User: The target is an acyl carrier protein from Alphaproteobacteria: MNSALLNVILTAIRNALSEVTERPVAALSLDMKLDRDFDLDSFMFVQFLLSLEDKVENLRFDPLALGEADFNVIGNLATYISSQALAKAP

The starting antibody Fv, numbered sequentially along each chain, is: VH: EVQLQESGTELVKPGASVKISCKASGYTFTGASMHWVKQRPEQGLEWIGYIKPSSGKTKYNEKFKVKATLTADQSSSTAYMQLNSLTSEDSAVYFCKRDFGINPGEDYWGQGTTLTVSS VL: DIELTQSPSSLSASLGGKVTITCKASQDVRGFVGWYQHKPGKGPRLLIHYAYVLAPGIPSRFRGSGSGRDYSFSISNLEGGDIATYYCLQSVPWLTFGGGTKLEIK

Predicted complex (target, then binder):
């Protein structure tokens, strides 16, 4: 994943986190966890995923991906979002 | 071991208020939200709302917004639900339920508190 | 508010058989559907989350499926321990339970 794409993805994650936590969110690191570092619960997690879908073109979270990947870790979430962008691009 | 211990069975008169407790152990209390669920035999399960113990922030099912008040005491690791202006419609079993967080495999419930509202 | 219409409300089946329970939402719930088993005197037990995914320790004879507004849940190779009431649950935007299905096994 190139650094320009990563920056776009992390900006979308920051904006979605800020929306659901109702506070400003500082720069992210890939080892941060949604529950530990942002106090997300199961309800906020669903709202966060929906917010991300609104912010990233062609992004959709399917139930199988949610069961297979640990999206609590920001790096894993960023990797998934990147794979969705690459799968759409010819 | 995660445990949620609810207060015991309550028998109360119509018009009164009651405060049901849910004492948490085996995890960091402020690390998970707490849900409350009403069970009646003919109506099944109804979600009442939740509280985030770290901040005291709450969300309610609109049906219960006037009926129920959720609070939490960090020092005692205890969540509370107060039910006001009790009627026979409030007779039910009330469960507290720890939010399972991002990875929903850890699902923990209290034993239930039976409330009977009788004149 | 989202309504979940769960059917049937009760059913009876034989040991070793298979049952299917359905849950229809009043609007698209995006696969954020869970299935719970509830036995008297115990708290509900999560079987399936995200429509398809087995909770830890749940055997694969429990299966979930569906998308959009339409979800189903099946139990194969029925055992006596499966006697319970089963509920669907959705979490978009609020938690809503279906009306429940009482399962009896003969």
């Amino acid at each position: 994943m190139n650094s320009a794409l990563l920056n776009v993805i992390l900006t979308a994650i920051r904006n979605a986190l800020s929306e659901v936590t109702e506070r400003p969110v500082a720069a992210l690191s890939l080892d941060m966890k949604l529950d530990r570092d942002f106090d997300l619960d199961s309800f906020m997690f669903v709202q966060f995923l929906l917010s991300l879908e609104d912010k990233v073109e062609n992004l959709r979270f399917d139930p199988l991906a949610l069961g297979e990947a640990d999206f609590n870790v920001i790096g894993n979430l960023a990797t998934y979002i990147s794979s969705q962008a690459l799968a759409k691009a010819p | 071991e995660v445990q949620l211990q609810e207060s015991g069975t309550e028998l109360v008169k119509p018009g009164a208020s009651v405060k049901i407790s849910c004492k948490a152990s085996g995890y960091t209390f402020t690390g998970a939200s707490m849900h409350w669920v009403k069970q009646r035999p003919e109506q099944g399960l109804e979600w009442i709302g939740y509280i985030k113990p770290s901040s005291g922030k709450t969300k309610y099912n609109e049906k219960f917004k006037v009926k129920a008040t959720l609070t939490a005491d960090q020092s005692s690791s205890t969540a509370y639900m107060q039910l006001n202006s009790l009627t026979s419609e409030d007779s039910a079993v009330y469960f507290c339920k720890r939010d399972f967080g991002i990875n929903p495999g850890e699902d923990y419930w209290g034993q239930g508190t039976t409330l009977t509202v009788s004149s | 508010d989202i309504e979940l219409t769960q059917s049937p409300s009760s059913l009876s089946a034989s040991l070793g058989g298979k049952v299917t329970i359905t849950c229809k939402a009043s609007q698209d719930v995006r696969g954020f559907v869970g299935w719970y088993q509830h036995k008297p005197g115990k708290g509900p037990r999560l079987l399936i989350h995200y429509a398809y995914v087995l909770a830890p320790g749940i055997p694969s004879r429990f299966r979930g499926s569906g998308s959009g507004r339409d979800y189903s849940f099946s139990i194969s190779n029925l055992e006596g321990g499966d006697i319970a009431t089963y509920y669907c649950l959705q979490s978009v935007p609020w938690l809503t339970f279906g009306g429940g299905t009482k399962l009896e096994i003969k």

Model: Every structure and change in binding described here is predicted, not measured.

User: Take H:p.Asp99Tyr, L:p.Arg30Gln, L:p.Tyr50Thr and L:p.Ser91Tyr, with H: and L: marking antibody chains and target residues unprefixed. The originals contact Ser42, Glu53, Leu66 and, faintly, Val46, respectively. How does this variant stack up against the starting template?

Model: Far behind in predicted binding. No reliable pose emerges, so no single swap can be blamed.

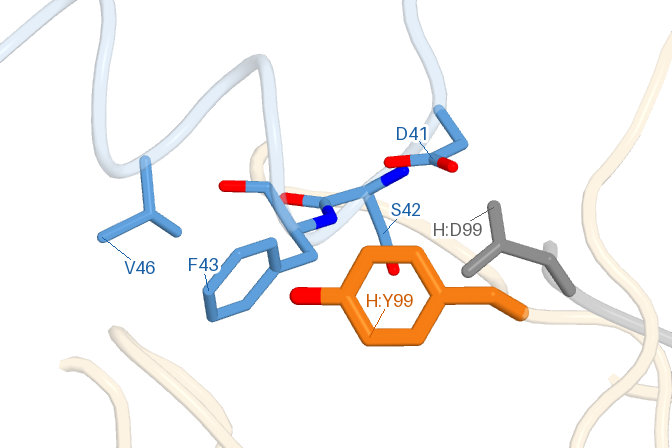
H:p.Asp99Tyr overlaid on the template's pose near Asp41 and Ser42, with old side chains gray, new ones orange and target residues blue. Here and below, any dashes link polar atoms that lie close in one sampled model; the discussion ignores those that don't recur across predictions.

User: H:Lys57 pairs with Glu22, L:Gly31 grazes Pro63, L:Phe32 covers Val46, Leu49 and Leu66, and L:Val53 touches Gly67. True or false: H:p.Lys57Glu, L:p.Gly31Tyr, L:p.Phe32Val and L:p.Val53Phe together strengthen binding.

Model: False; predicted binding gets much weaker. L:Tyr31 and L:Phe53 add contacts, but H:Glu57 loses the salt bridge and L:Val32 keeps only Val46. Those losses may outweigh the gains.

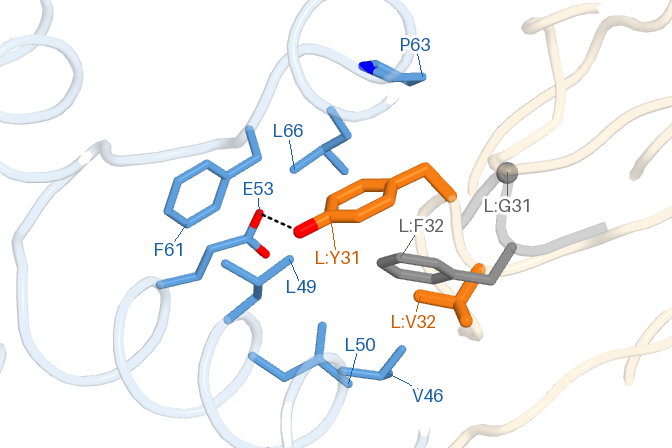
L:p.Gly31Tyr and L:p.Phe32Val near Val46, Glu53 and Pro63.

User: At two of those positions, what do H:p.Lys57Arg and L:p.Gly31Ile do to the strength of the complex?

Model: Nothing notable is predicted. L:Ile31 rests against Pro63, while H:Arg57 gives up Glu22 and sits near the like-charged Arg23. The effects may cancel.

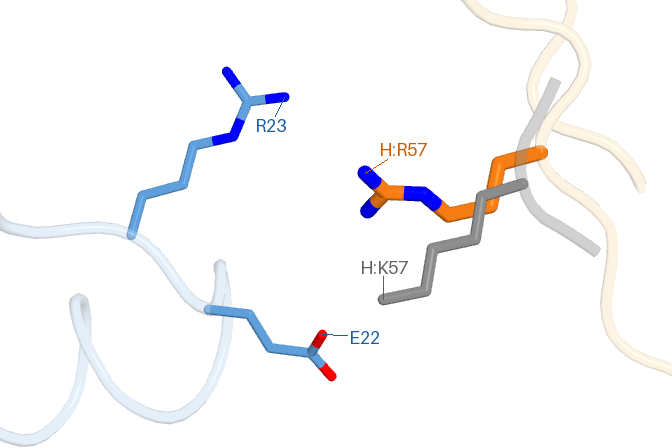
H:p.Lys57Arg near Glu22 and Arg23.

User: In CDR-H2, H:Tyr50 lies against Phe43, and H:Lys52 bridges Asp39 and Asp41. Do H:p.Tyr50Arg and H:p.Lys52Thr sacrifice binding strength?

Model: Yes, in the prediction. H:Arg50 takes over Asp41, but the Phe43 packing and the links to Asp39 and Glu22 from H:Lys52 and H:Lys57 go. One new charge pair apparently cannot replace them.

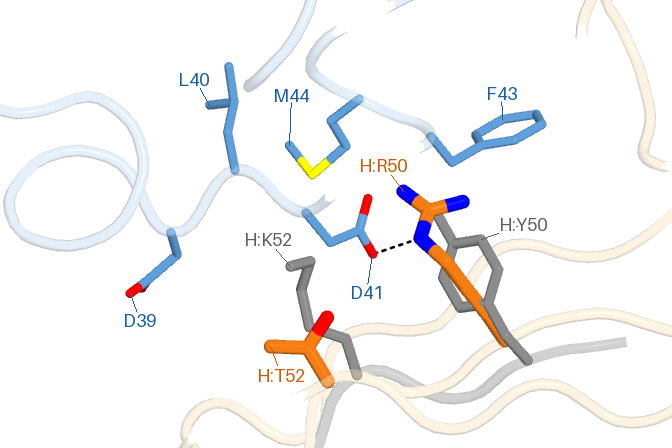
H:p.Tyr50Arg and H:p.Lys52Thr near Asp39, Asp41 and Phe43.

User: H:Pro104 has no stable target contact, and L:Phe32 covers its hydrophobic patch. After H:p.Pro104Ile and L:p.Phe32Tyr, does the antibody bind more or less avidly?

Model: More avidly, the prediction suggests, and this becomes the template. L:Tyr32 packs against Val46, Leu49 and Leu50 and hydrogen-bonds to Glu53. A ring with a hydroxyl plausibly suits this patch's charged edge, though H:Ile104 could help without touching the target.

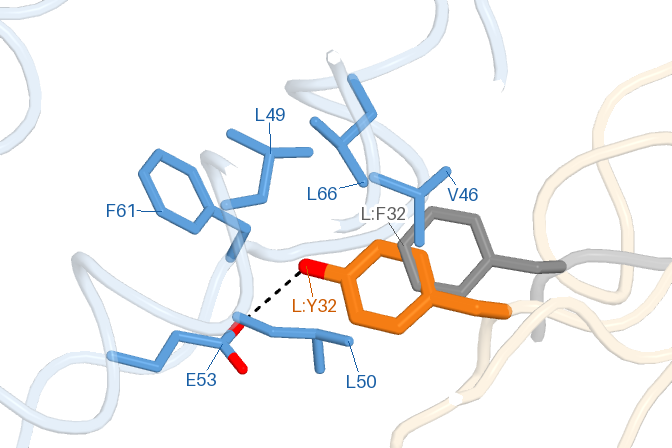
L:p.Phe32Tyr near Val46, Leu49, Leu50 and Glu53.

User: Next come H:p.Ser33Arg, H:p.Ile102Leu, L:p.Tyr32Leu and L:p.Val53Ile. The originals contact, in order, Asp41, a pocket around Leu40 and Phe45, the Val46 patch, and Gly67. How does this variant compare with the template?

Model: It is predicted to fall far behind, with no dependable pose. Crowding at H:33 or losing the L:32 ring could contribute, but neither is isolated.

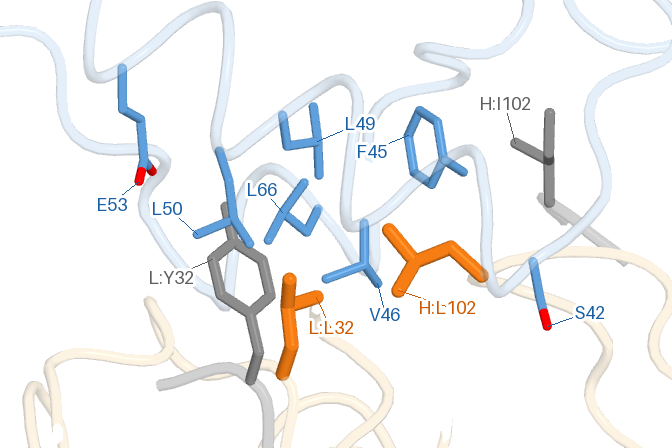
H:p.Ile102Leu and L:p.Tyr32Leu overlaid on the template's pose near Phe45 and Val46.

User: L:Tyr50, in CDR-L2, leans on Leu66. True or false: L:p.Tyr50Gln strengthens binding.

Model: False; predicted binding drops sharply. L:Gln50 touches Pro63 instead of Leu66. As the only swap, it suggests that a flexible amide poorly replaces a broad ring on this nonpolar surface.

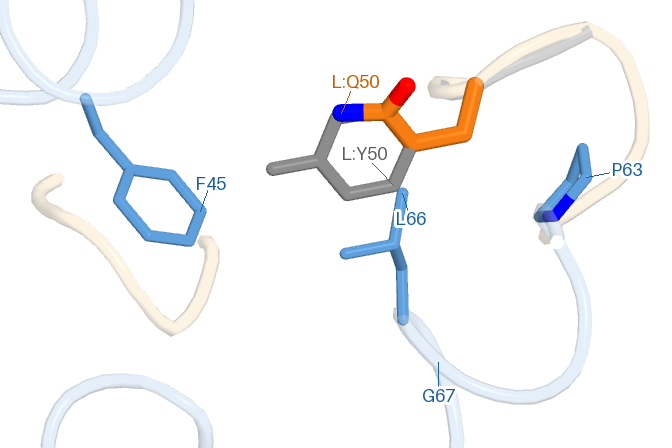
L:p.Tyr50Gln near Pro63 and Leu66.

User: H:Asp99 hydrogen-bonds to Ser42 but sits near the like-charged Asp41, and L:Trp94 packs against Phe43. What do H:p.Asp99Ser and L:p.Trp94Gly do to the complex's strength?

Model: Little, by prediction, so the template stays. H:Ser99 avoids the repulsion, and H:His35 engages Asp41 and Phe43. Losing the tryptophan's packing and the salt bridge from H:Lys52 to Asp41 may offset that.

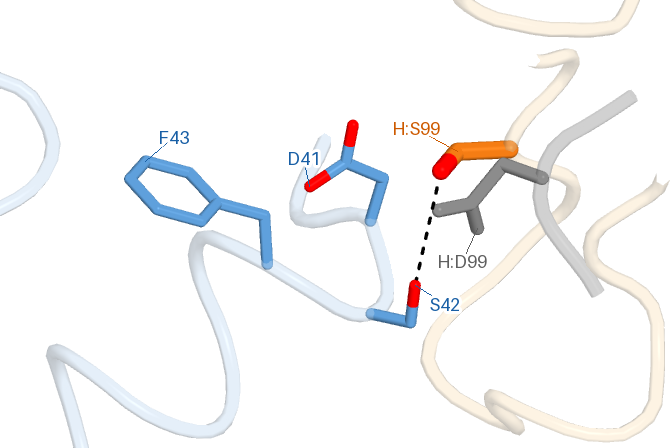
H:p.Asp99Ser near Asp41, Ser42 and Phe43.

User: H:Ile102, in CDR-H3, touches Leu34, Asp35, Leu40, Phe45 and Asn72. Does H:p.Ile102Val sacrifice strength?

Model: No, predicted strength is preserved. The shorter valine keeps Leu40, Phe45 and Asn72, so reaching Leu34 and Asp35 seems dispensable.

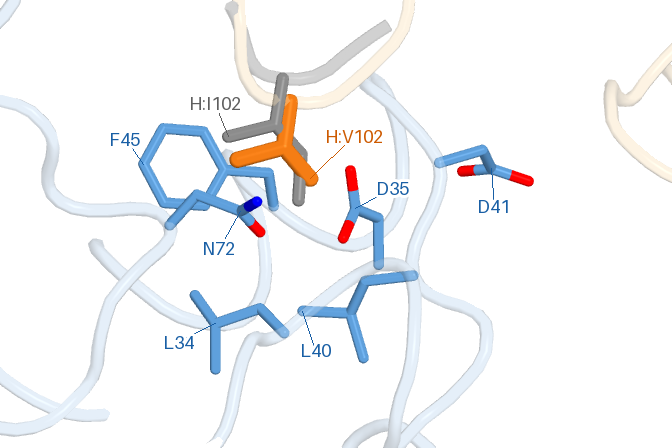
H:p.Ile102Val near Leu34, Leu40, Phe45 and Asn72.

User: L:Arg30 bridges Glu53 and Asp54, and L:Tyr32 spans the Val46 patch. After L:p.Arg30Asn and L:p.Tyr32Arg, is binding more or less avid?

Model: Less avid, as modelled. L:Arg32 pairs with Glu53 but abandons the hydrophobic packing, while L:Asn30 turns to Arg60 and the Phe61 backbone. Charge alone probably cannot replace the ring and the original salt bridges.

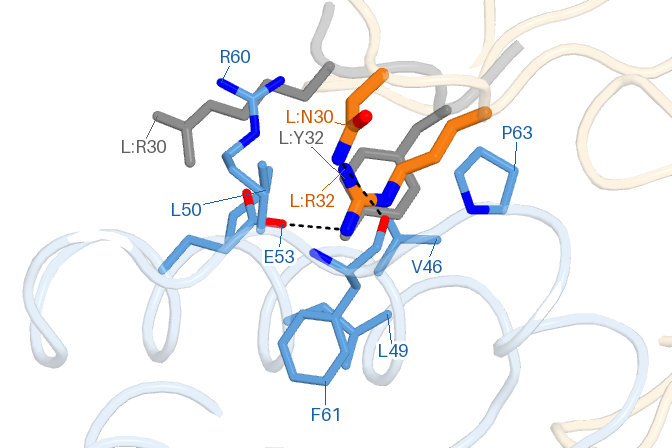
L:p.Arg30Asn and L:p.Tyr32Arg near Glu53, Arg60 and Phe61.

User: Consider H:p.Asp99Ser, L:p.Gly31Ile, L:p.Tyr52Ser and L:p.Trp94Gly. H:Asp99 contacts Asp41 and Ser42, L:Gly31 nothing steadily, L:Tyr52 Pro63, and L:Trp94 Phe43. How does this variant stack up?

Model: Ahead in predicted binding, making it the new template. L:Ile31 settles against Pro63 as L:Ser52 withdraws, H:His35 again engages Asp41 and Phe43, and H:Gly101 bonds backbone to backbone with Ser42. The H:99 and L:94 swaps were neutral as a pair, so the changes around Pro63 probably tip the balance, at least in this combination.

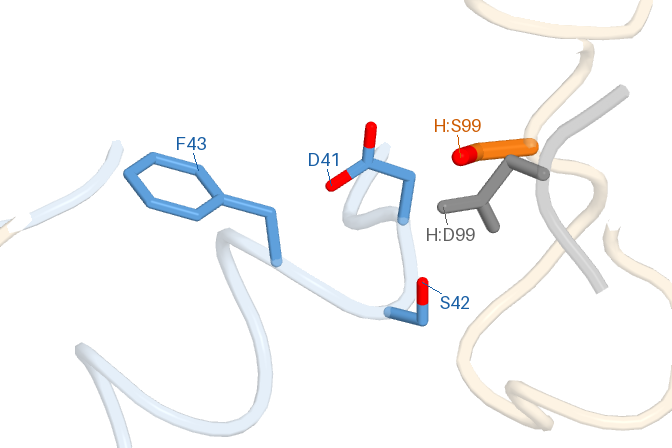
H:p.Asp99Ser beside Asp41, Ser42 and Phe43.

User: H:Ile102 now touches Leu40, Phe45 and Asn72, while L:Ser91 contacts Val46 and Gln47. True or false: H:p.Ile102Val with L:p.Ser91Ala strengthens binding.

Model: False; predicted binding is essentially unchanged. H:Val102 loses only Leu40, and L:Ala91 keeps both contacts. The Gln47 hydrogen bond uses the antibody's backbone, so the serine hydroxyl seems unnecessary.

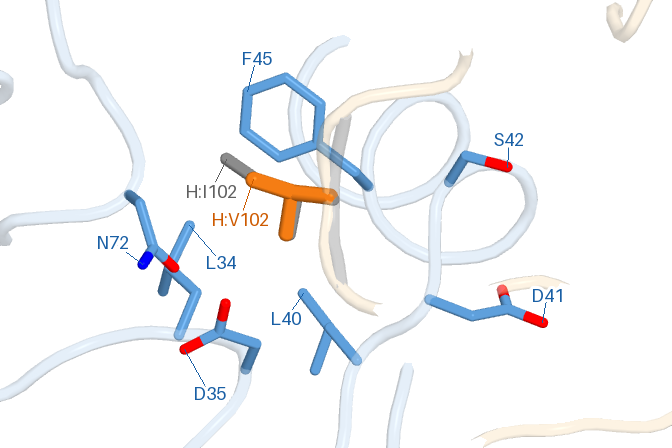
H:p.Ile102Val near Leu40, Phe45 and Asn72.

User: H:Ile102 occupies its pocket, H:Asp107 hydrogen-bonds to Ser42, L:Ile31 touches Pro63, and L:Ser52 skims it. What do H:p.Ile102Tyr, H:p.Asp107Tyr, L:p.Ile31Gln and L:p.Ser52Asn do to the complex?

Model: They are predicted to weaken it greatly, leaving no trustworthy pose. Two added rings may overcrowd CDR-H3, though the light-chain swaps could also matter.

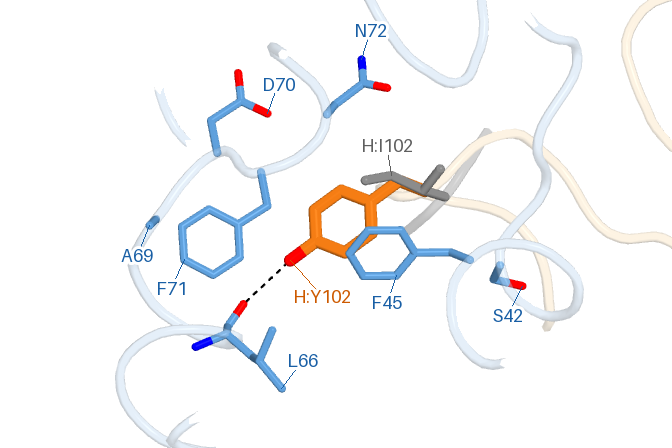
H:p.Ile102Tyr near Phe45, Phe71 and Asn72.

User: L:Arg30 packs against Leu50 and Arg60 while bridging Glu53 and Asp54. Does L:p.Arg30Lys sacrifice strength?

Model: Yes, predicted strength falls. L:Lys30 retains only the Glu53 salt bridge. Arginine's broad guanidinium group can probably span both acids where lysine's single amine cannot.

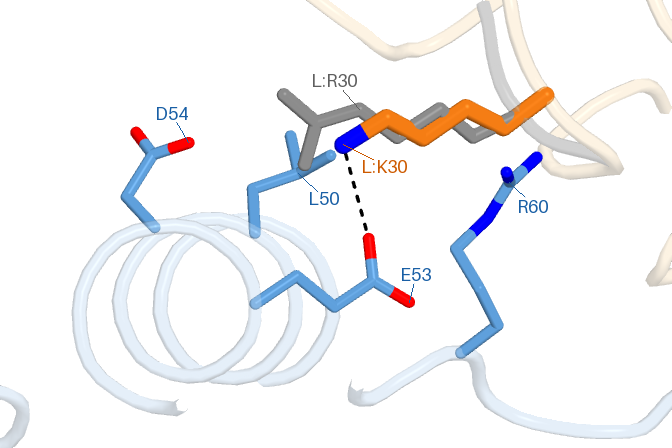
L:p.Arg30Lys near Leu50, Glu53, Asp54 and Arg60.

User: H:His35 contacts Asp41 and Phe43, H:Tyr50 Phe43, H:Gly101 Ser42, and L:Val92 Leu50. After H:p.His35Asp, H:p.Tyr50Ile, H:p.Gly101Gln and L:p.Val92His, is binding more or less avid?

Model: Much less avid, by prediction. H:Ile50 and L:His92 keep their partners, but H:Asp35 and H:Gln101 disengage, and H:Asp107 loses Ser42. An acid near Asp41 and a side chain replacing the loop's glycine are plausible causes.

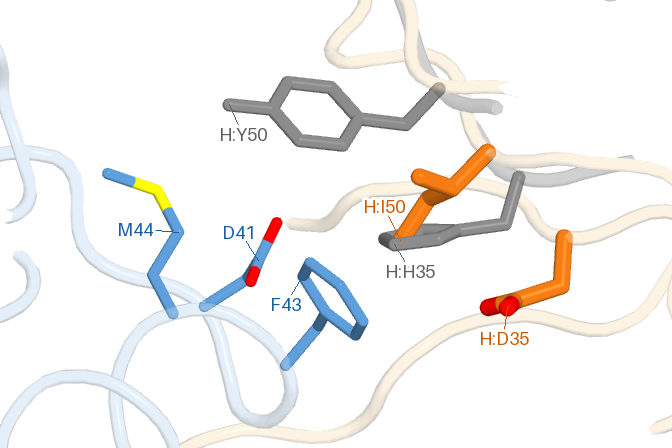
H:p.His35Asp and H:p.Tyr50Ile near Asp41, Phe43 and Met44.

User: With H:Ile102 in its pocket and L:Arg30 on both acids, how does combining H:p.Ile102Val and L:p.Arg30Lys compare with the template?

Model: Behind it in predicted binding. H:Val102 keeps the pocket contacts, but L:Lys30 again misses Asp54. Their separate results point to the lysine.

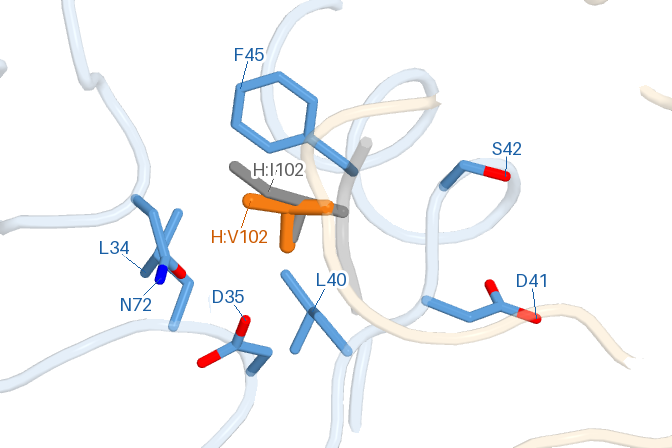
H:p.Ile102Val beside Leu40, Phe45 and Asn72.

User: L:Pro93, in CDR-L3, only brushes Gln47. True or false: L:p.Pro93Arg strengthens binding.

Model: True, predicted binding improves, and the swap is kept. L:Arg93 makes no lasting target contact, so contacts do not explain the gain. Altered loop flexibility or attraction to the acidic target are possibilities.

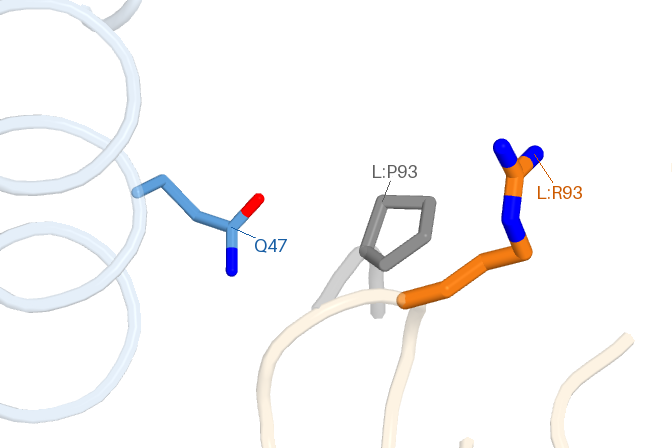
L:p.Pro93Arg near Gln47.

User: Which design is best overall, and what does this target want?

Model: That last variant, predicted to bind far better than the start: VH: EVQLQESGTELVKPGASVKISCKASGYTFTGASMHWVKQRPEQGLEWIGYIKPSSGKTKYNEKFKVKATLTADQSSSTAYMQLNSLTSEDSAVYFCKRSFGINIGEDYWGQGTTLTVSS VL: DIELTQSPSSLSASLGGKVTITCKASQDVRIYVGWYQHKPGKGPRLLIHYASVLAPGIPSRFRGSGSGRDYSFSISNLEGGDIATYYCLQSVRGLTFGGGTKLEIK

It carries H:p.Asp99Ser, H:p.Pro104Ile, L:p.Gly31Ile, L:p.Phe32Tyr, L:p.Tyr52Ser, L:p.Pro93Arg and L:p.Trp94Gly.

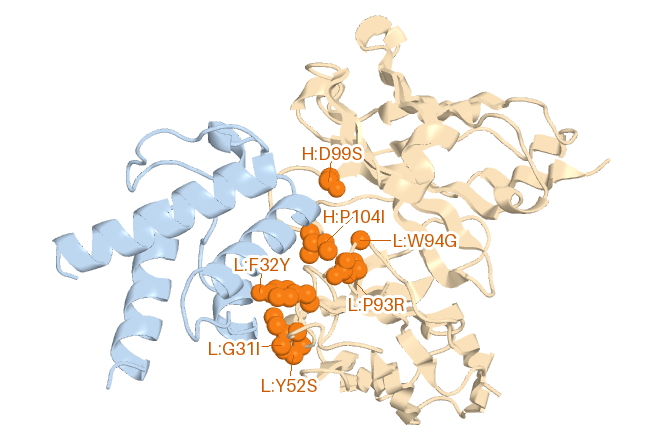
The final complex, with the target pale blue, the antibody pale orange and side chains changed from the start as orange spheres.

The predictions most clearly favor tyrosine at L:50 against Leu66, arginine at L:30 across Glu53 and Asp54, and arginine at L:93. From combined swaps, they also favor tyrosine at L:32 over the Val46 patch, and isoleucine at L:31 with serine at L:52 beside Pro63.

On the heavy chain, isoleucine or valine at H:102 suits the Phe45 pocket. The favored arrangement around Asp39 to Phe43 uses H:Lys52 for charge pairing, H:Ser33, H:His35 and H:Asp107 for hydrogen bonds, and small residues at H:99 and H:101.

The predictions argue against replacing the light chain's rings at L:32 and L:50 and against substituting even lysine for L:Arg30. More tentatively, they disfavor adding acids near Glu22 or Asp41 and adding bulk at H:99, H:101, H:102 or H:107.